Interviewer: We have a minibinder of 82 residues against Leucine-rich repeat-containing protein 57 from Rotaria.

The target, possibly one domain of that protein, reads: MVNLKNLSVRNNQIAQLPDCFGQLKKLENIQLAQNQLRSLPSSFASLNSLRQLVLSNNSFTTIPESILKLTNLQLLDLSSNQITQIPDQIQAIQVDELNLNDNRIAKISEHIRLCPRLKTLRIDRNNLALDTIPAGLLTDSNLSLLSYEGNRFDAKAFQGKEGYEQVIANWLI

The starting design reads: SESEEEKEFRKRFNKISRRVMAELLEELVKKLIALEEKAEKGEEEEEIDYVDFDPYSMDRYYPEVLEGLKNDPNIPLSDDDD

The two are predicted to dock like this:
């Protein structure tokens, strides 16, 4: 029986995905790394079985809106893109792990604290100043892991940020 | 472990224009949709749960797409035209 769960289009210079992509409703894992994508078709919101989506090394400047509607998505990898901010709409995302390493993020919405399932956030090598990281990410956080290396502050400065000790206490439990 | 023919095809495949690549991907997705529909009706017995859109492995999963690439005169598959 054909039961396509895994599709890879890795390293193929793809700039656009076809709209019919969302008809592959049994897909659980999609590998799209190393292409030239800037957007996803709106039909991606129909991929209700999708659990892992790898979009690393593409050309996104924003987090694609269609993936915010995916209720079963567990892991989203948007590393090595050109994303400039984490917007208010991020509160709708259902992932456990969000990888935004190696982007151009300079702003993070306070709404990040409202993400219902987010446990791992990776924001290494972005363009964040210490005061642009919202206090609610640390003080109201359910995160099990936050990575932040290679921004416009060092680890010692980050350890002095309000909420740091609360986050460390949660991570040690 | 690549033959010389596989290396040359991969080089040609990687030079296909972005528009042509989008068209080939769409044709693959349409074929996968049709296969899933046949499987739901009990008309398909082949077990497929993984597909890779990659010239190195295309002949195992979607040989008709690969044959179409080879035979389409409008697809620029190589810089080395004789």
């Amino acid at each position: 029986m054909v039961n396509l769960k895994n599709l890879s289009v890795r390293n193929n210079q793809i700039a656009q995905l076809p709209d019919c992509f969302g008809q592959l409703k049994k897909l659980e894992n999609i590998q799209l790394a190393q292409n030239q994508l800037r957007s996803l078709p709106s039909s991606f919101a129909s991929l209700n079985s999708l659990r892992q989506l790898v979009l690393s090394n593409n050309s996104f400047t924003t987090i694609p809106e269609s993936i915010l509607k995916l209720t079963n998505l567990q892991l989203l990898d948007l590393s090595s893109n050109q994303i400039t901010q984490i917007p208010d709409q991020i509160q709708a995302i259902q992932v456990d792990e969000l990888n935004l390493n190696d982007n151009r993020i300079a702003k993070i919405s306070e709404h990040i604290r409202l993400c219902p399932r987010l446990k791992t956030l990776r924001i290494d090598r972005n363009n964040l100043a210490l005061d642009t990281i919202p206090a609610g990410l640390l003080t109201d956080s359910n995160l099990s892991l936050l990575s932040y290396e290679g921004n416009r502050f060092d680890a010692k400065a980050f350890q002095g940020k309000e909420g740091y000790e609360q986050v460390i206490a949660n991570w040690l439990i | 472990s690549e033959s010389e023919e596989e290396k040359e095809f991969r080089k040609r495949f990687n030079k296909i224009s972005r528009r042509v690549m989008a068209e080939l991907l769409e044709e693959l997705v349409k074929k996968l949709i049709a296969l899933e529909e046949k499987a739901e009706k009990g008309e398909e017995e082949e077990e497929i749960d993984y597909v890779d859109f990659d010239p190195y492995s295309m002949d195992r999963y979607y040989p008709e797409v690969l044959e179409g690439l080879k035979n389409d005169p409008n697809i620029p598959l190589s810089d080395d035209d004789d």

How does it sit?

Designer: Its first helix lays Leu25, Val29, Leu32 and Ile33 across a largely hydrophobic face of the target. Binder residues 48 to 53 run beside the target's strand, pairing backbone to backbone. All structures and binding outcomes here are computed, with no experiment behind them.

Interviewer: The first trial has mutations V29M and L35Y. Binder Val29 rests against target Pro18, Cys20, Phe21 and Leu24, and binder Leu35 against target Val2. What happens?

Designer: The variant is predicted to bind worse, so the starting design remains the parent sequence, the best so far, on which each trial builds. Met29 reaches target Leu7 but leaves Pro18 and Leu24, while binder Tyr35 finds no lasting partner. Either may be too bulky.

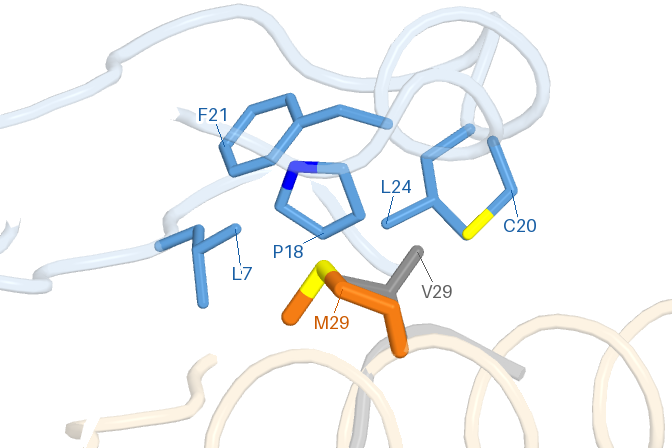
V29M among target Leu7, Pro18, Cys20, Phe21 and Leu24, with the old side chain gray, the new one orange and target residues blue. In every panel, a dashed line is a polar contact in that particular model; the text follows the consensus of the predictions, so the two can differ.

Interviewer: Next come M21R, I33D, E40D and V51W. In order, the old residues meet the target's Asn12 and Ile14; Cys20, Gln23 and Leu24; Lys26; and Leu4, Leu7 and the strand backbone.

Designer: The modelled interface deteriorates, and the binder cannot be placed reliably. Charge or bulk at packed positions could be responsible, but no mutation is isolated.

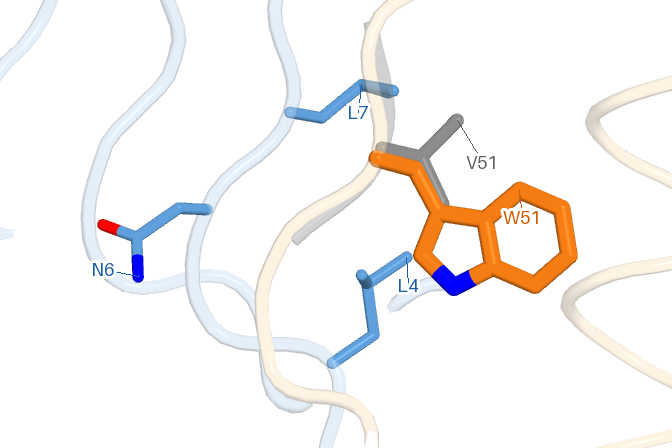
V51W beside target Leu4, Asn6 and Leu7.

Interviewer: What about N14Q and R18Q? Binder Asn14 hydrogen-bonds through its backbone to target Gln13, and binder Arg18 touches target Ala15 and bonds to Gln36.

Designer: Predicted binding is about the same, and the parent sequence stays. Gln14 has no stable contact, but Gln18 keeps the bond to target Gln36, which apparently needs no positive charge.

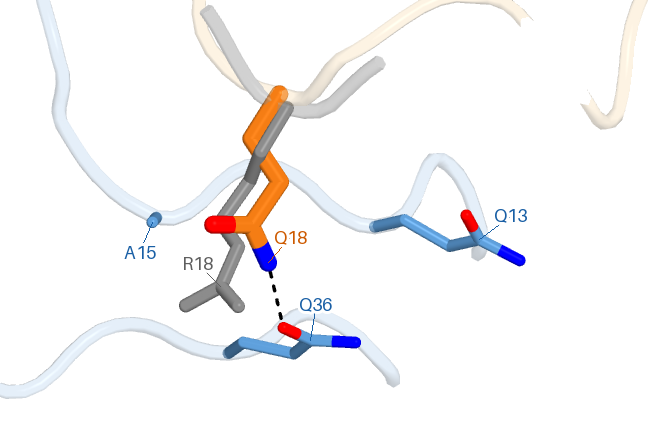
R18Q with target Gln13, Ala15 and Gln36.

Interviewer: And I33A with D49E? Binder Ile33 covers target Cys20, Gln23 and Leu24, while binder Asp49 pairs with the backbone of target Lys5 and Asn6.

Designer: This pair is predicted to bind worse. Glu49 preserves the backbone pairing, but Ala33 reaches only target Gln23. Lost hydrophobic coverage is a plausible cause.

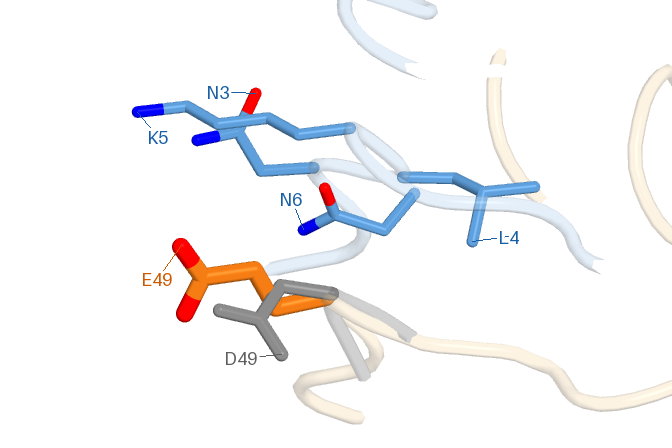
D49E alongside target Asn3, Leu4, Lys5 and Asn6.

Interviewer: Now take E26D and F53R. Binder Glu26 leans on target Pro18. Binder Phe53 lies against target Val9 and Asn12 and pairs with the backbone of Ser8.

Designer: The modelled interface deteriorates sharply, leaving no dependable placement. Arginine may fit poorly beside the target's nonpolar Val9, though shortening binder residue 26 could contribute.

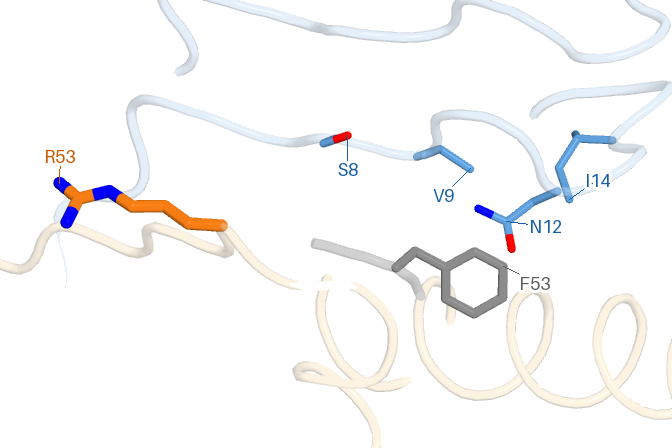
F53R laid onto the parent's pose, near target Ser8, Val9, Asn12 and Ile14.

Interviewer: How do L32E, A39I, E47D and Y50R fare? The original residues touch target Leu4, Val2, Met1 (only faintly) and Asn6, respectively.

Designer: They are predicted to bind far worse, and the binder's position is uncertain. Putting a charge against the target's hydrophobic Leu4 is one suspect.

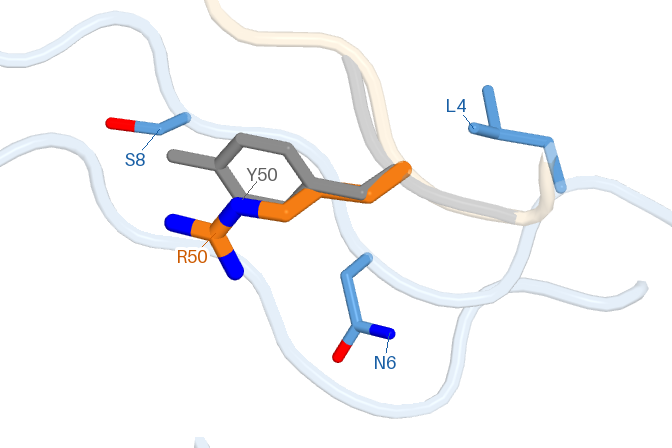
Y50R near target Leu4, Asn6 and Ser8.

Interviewer: Consider L25V and E44D. Binder Leu25 spans target Val9, Ile14 and Pro18, and binder Glu44 grazes target Val2.

Designer: The modelled interface deteriorates. Val25 loses target Pro18, while binder Asp44 only brushes target Met1 and Val2. Leucine's extra reach probably matters.

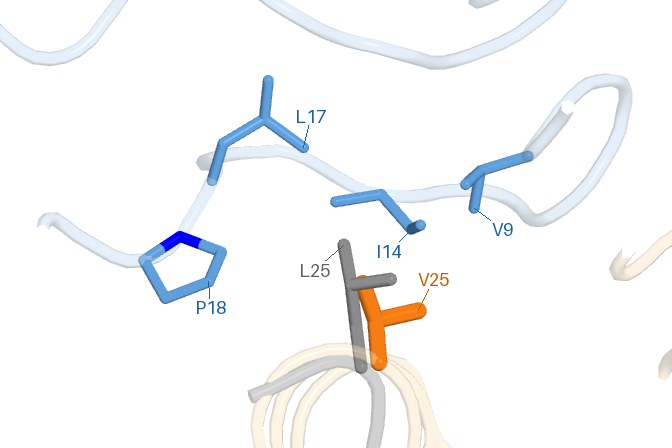
L25V among target Val9, Ile14, Leu17 and Pro18.

Interviewer: What of V29L and F53H? The binder's valine sits in the patch around target Phe21, and its phenylalanine against target Val9 and Asn12.

Designer: The design is predicted to bind worse, with no trustworthy arrangement to inspect. Leucine might crowd its patch, or histidine might be too polar for its site.

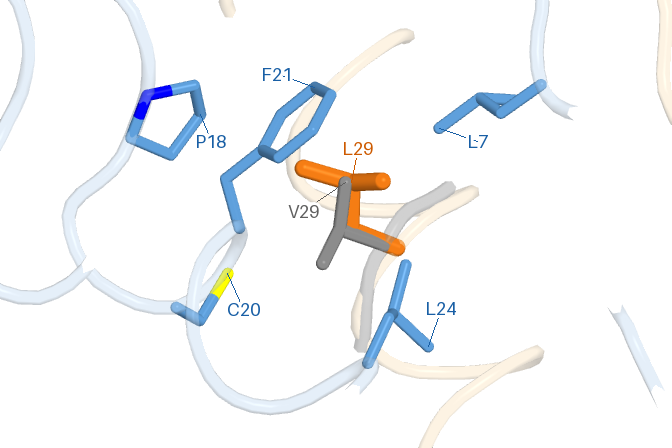
V29L facing target Leu7, Pro18, Cys20, Phe21 and Leu24.

Interviewer: Then there are E40R and F53L. Binder Glu40 forms a salt bridge with target Lys26, and binder Phe53 has the same partners as before.

Designer: Here the modelled interface deteriorates. The salt bridge disappears, and binder Leu35 and Glu46 lose target Val2. Binder Leu53 keeps its backbone bonds and target Val9, but stops packing against Asn12. Repulsion between the new arginine and the target's lysine may contribute.

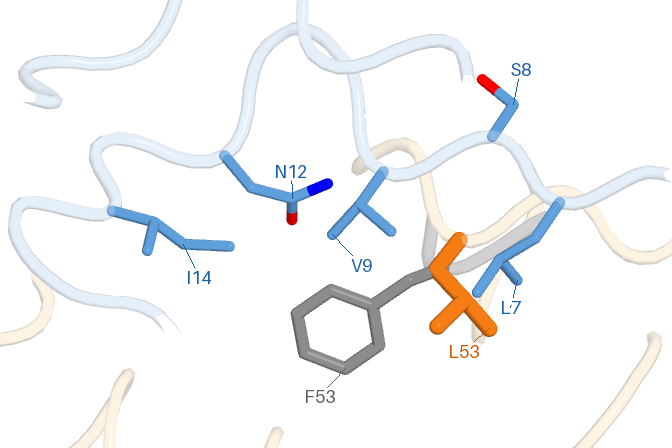
F53L with target Leu7, Ser8, Val9, Asn12 and Ile14.

Interviewer: S57I and M58K alter the binder's second helix, where neither old residue holds a steady target contact. What follows?

Designer: The modelled interface improves, and both mutations enter the parent sequence. Ile57 just brushes target Asn12, and binder Lys58 has no regular partner. Binder Asp54 gains a hydrogen bond to that asparagine, while binder Asp52 and Phe53 lose bonds. A local adjustment may help, but the contacts don't clearly explain the gain.

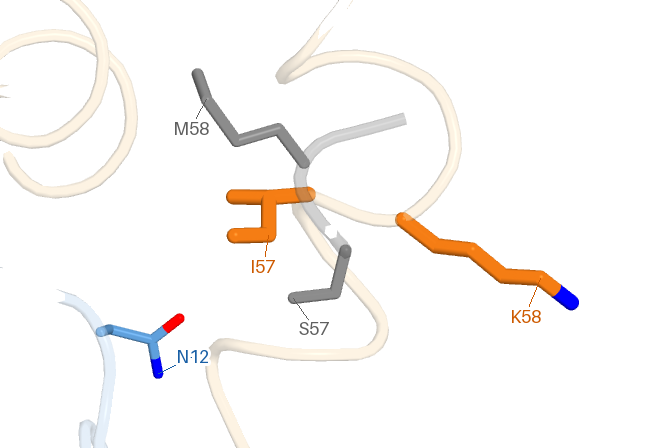
S57I and M58K near target Asn12, with the old binder laid onto the new pose.

Interviewer: Next are V29M, E36V, A39V and D54G. Binder Val29 occupies its usual patch, Glu36 makes glancing contacts, and Ala39 touches target Val2. Binder Asp54 bonds to target Asn12.

Designer: This combination is predicted to bind worse. Met29 keeps the patch and both new valines meet target Val2, but binder Gly54 loses the hydrogen bond. Glycine may also loosen the helix, though the effects are inseparable.

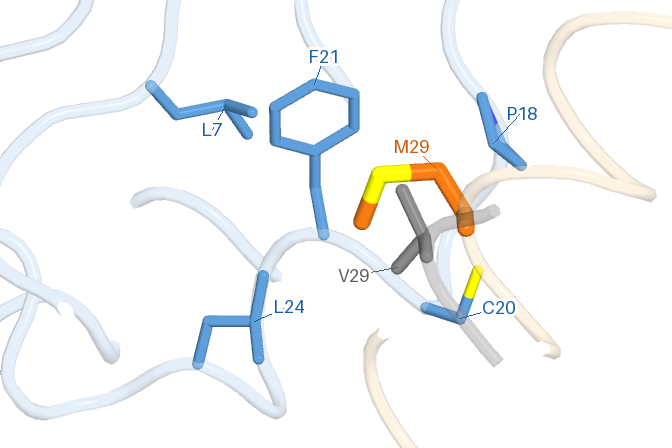
V29M against target Leu7, Pro18, Cys20, Phe21 and Leu24.

Interviewer: And D49E with Y62K? Binder Asp49 pairs with target Lys5 and Asn6, whereas binder Tyr62 has no persistent target contact.

Designer: Predicted binding is far worse. Glu49 keeps the pairing and even adds a salt bridge to target Lys5, so the contacts don't explain it. Perhaps the tyrosine supports the binder's own fold.

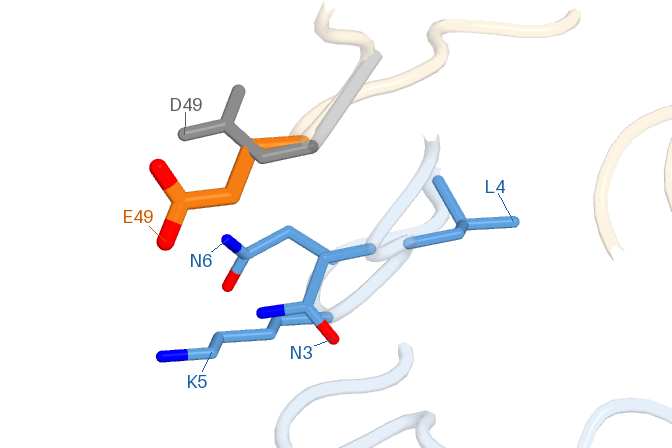
D49E next to target Asn3, Leu4, Lys5 and Asn6.

Interviewer: What about D54S and D59E? Of these binder aspartates, only Asp54 has a steady partner, target Asn12.

Designer: The modelled interface deteriorates. Ser54 keeps that bond and adds one to the backbone of target Arg10. However, binder Met21, Leu25 and Phe53 each lose some packing, which may outweigh the contacts gained.

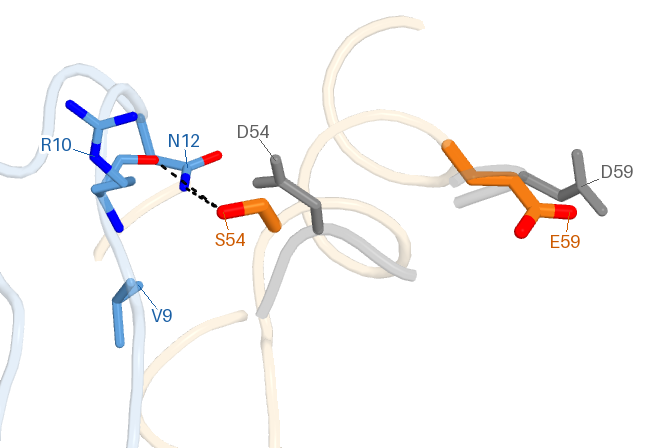
D54S and D59E with target Val9, Arg10 and Asn12.

Interviewer: Now take M21Q and P55E. Binder Met21 rests on target Asn12 and Ile14, and binder Pro55 makes no lasting contact.

Designer: The pair is predicted to bind better and is carried forward. Gln21 lies against target Gln13, hydrogen-bonding to its backbone and side chain, while binder Glu55 stays unengaged. The amide seems suited to this polar edge, though removing the proline could also help.

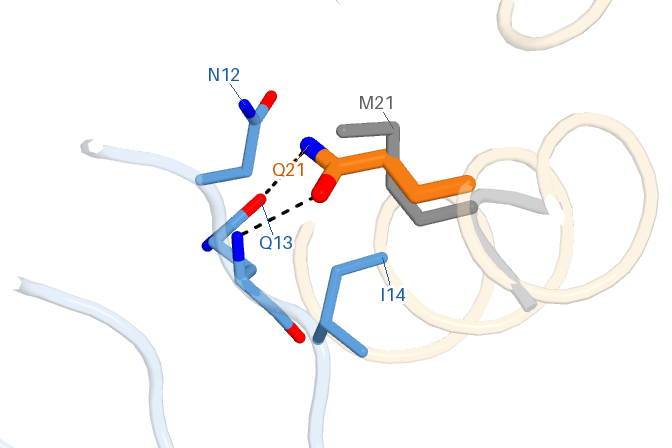
M21Q beside target Asn12, Gln13 and Ile14.

Interviewer: How about R18Q, A39I, E47F and F53L? In order, the parent's residues touch the target's Gln13; Val2; Met1, faintly; and Ser8, Val9 and Asn12.

Designer: The modelled interface deteriorates. Gln18 bonds to target Gln13 and Gln36. Binder Ile39 shifts to target Met1, binder Phe47 takes target Val2, and binder Leu53 leaves target Asn12. Binder Ile48 loses its backbone bond to target Asn3, so disturbed loop pairing is one possibility.

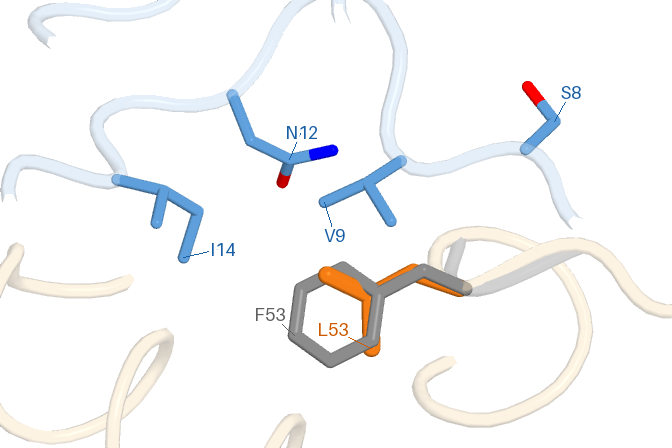
F53L near target Ser8, Val9, Asn12 and Ile14.

Interviewer: Consider Q21S and A22G. Binder Gln21 bonds to target Gln13, and binder Ala22 skims target Ile14.

Designer: That variant is predicted to bind worse. Ser21 merely grazes target Asn12 and Ile14, and binder Gly22 still skims the latter. Serine is probably too short to replace glutamine's bonds, and glycine may weaken the helix.

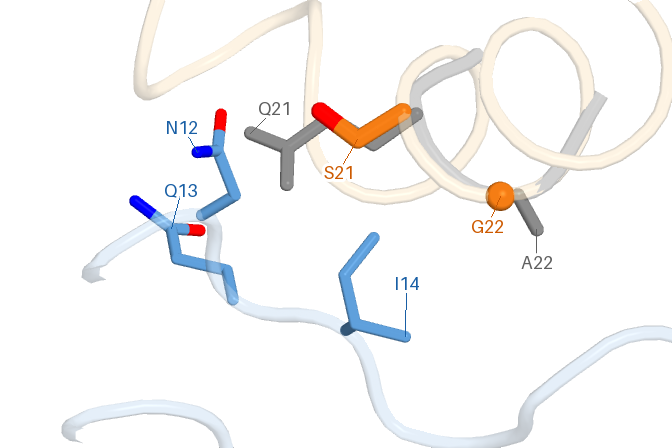
Q21S and A22G opposite target Asn12, Gln13 and Ile14.

Interviewer: Then come D49E, F53L, D54S and E64L. Binder Asp49 and Phe53 line the target's strand, Asp54 bonds to target Asn12, and binder Glu64 lacks a steady partner.

Designer: The modelled interface improves, and all four join the parent sequence. Glu49 keeps the backbone pairing, Leu64 stays unengaged, and Leu53 nestles against target Leu7 and Val9. Binder Ser54 bonds to the backbone of target Arg10 and, through its own backbone, to target Asn12. D49E, F53L and D54S each appear in earlier losing trials, so the gain may depend on their combination, the changed parent or E64L.

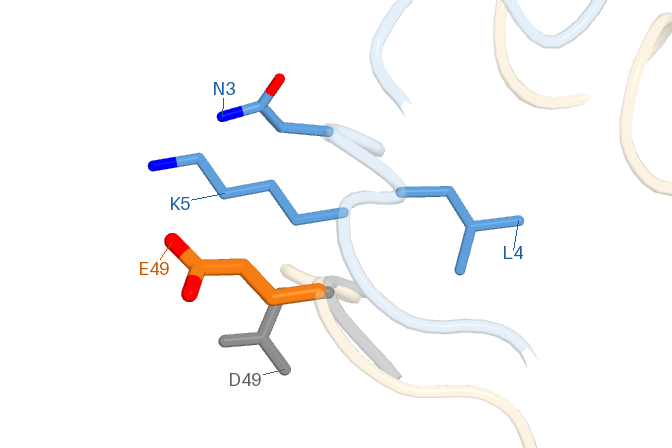
D49E by target Asn3, Leu4 and Lys5.

Interviewer: And Q21H with S54D? Binder Gln21 engages target Gln13, and binder Ser54 engages target Arg10 and Asn12.

Designer: This design is predicted to bind worse. Both new residues bond to target Asn12, giving up Gln13 and Arg10. Spreading bonds along this target loop may be preferable.

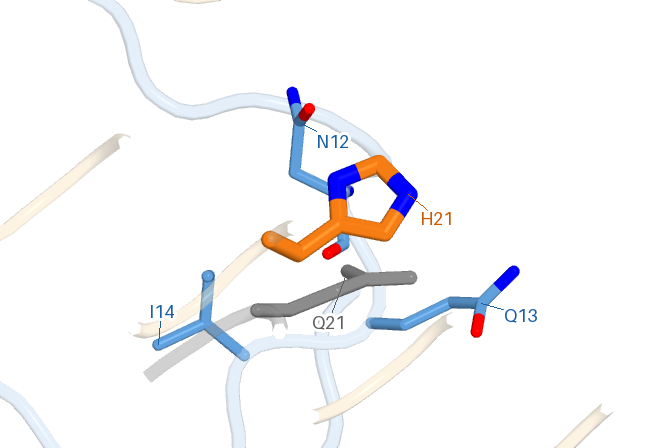
Q21H with target Asn12, Gln13 and Ile14.

Interviewer: Which design comes out best overall?

Designer: The one carrying M21Q, D49E, F53L, D54S, P55E, S57I, M58K and E64L. It is predicted to bind far better than the start, with a confidently modelled interface.

Its sequence is: SESEEEKEFRKRFNKISRRVQAELLEELVKKLIALEEKAEKGEEEEEIEYVDLSEYIKDRYYPLVLEGLKNDPNIPLSDDDD

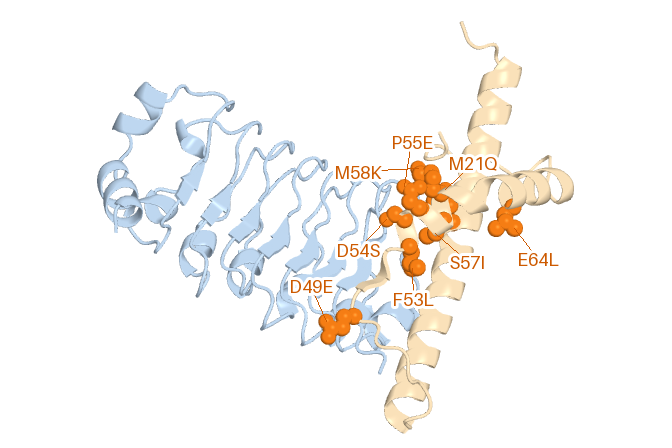
The whole final complex, with the target pale blue, the binder pale orange and side chains that differ from the start as orange spheres.

Interviewer: So what does this target want from a binder?

Designer: The predictions favor a closely fitted hydrophobic helix face, with binder Leu25, Val29, Leu32 and Ile33 covering the surface from target Ile14 across Phe21 to Leu4. Binder Leu35 and Ala39 cover target Val2. Alongside, binder residues 48 to 53 supply backbone pairing, with nonpolar side chains at 51 and 53.

At the target's polar loop, Arg10 to Gln13, they favor a binder with glutamine at 21 and, in the final combination, serine at 54, isoleucine at 57 and lysine at 58.

They disfavor designs that put charge into the hydrophobic contacts, shorten binder residues 25 or 33, enlarge 29, or add glycine to helices. These are inferences from grouped mutations, so judge each combination whole: an added salt bridge or hydrogen bond does not guarantee better predicted binding.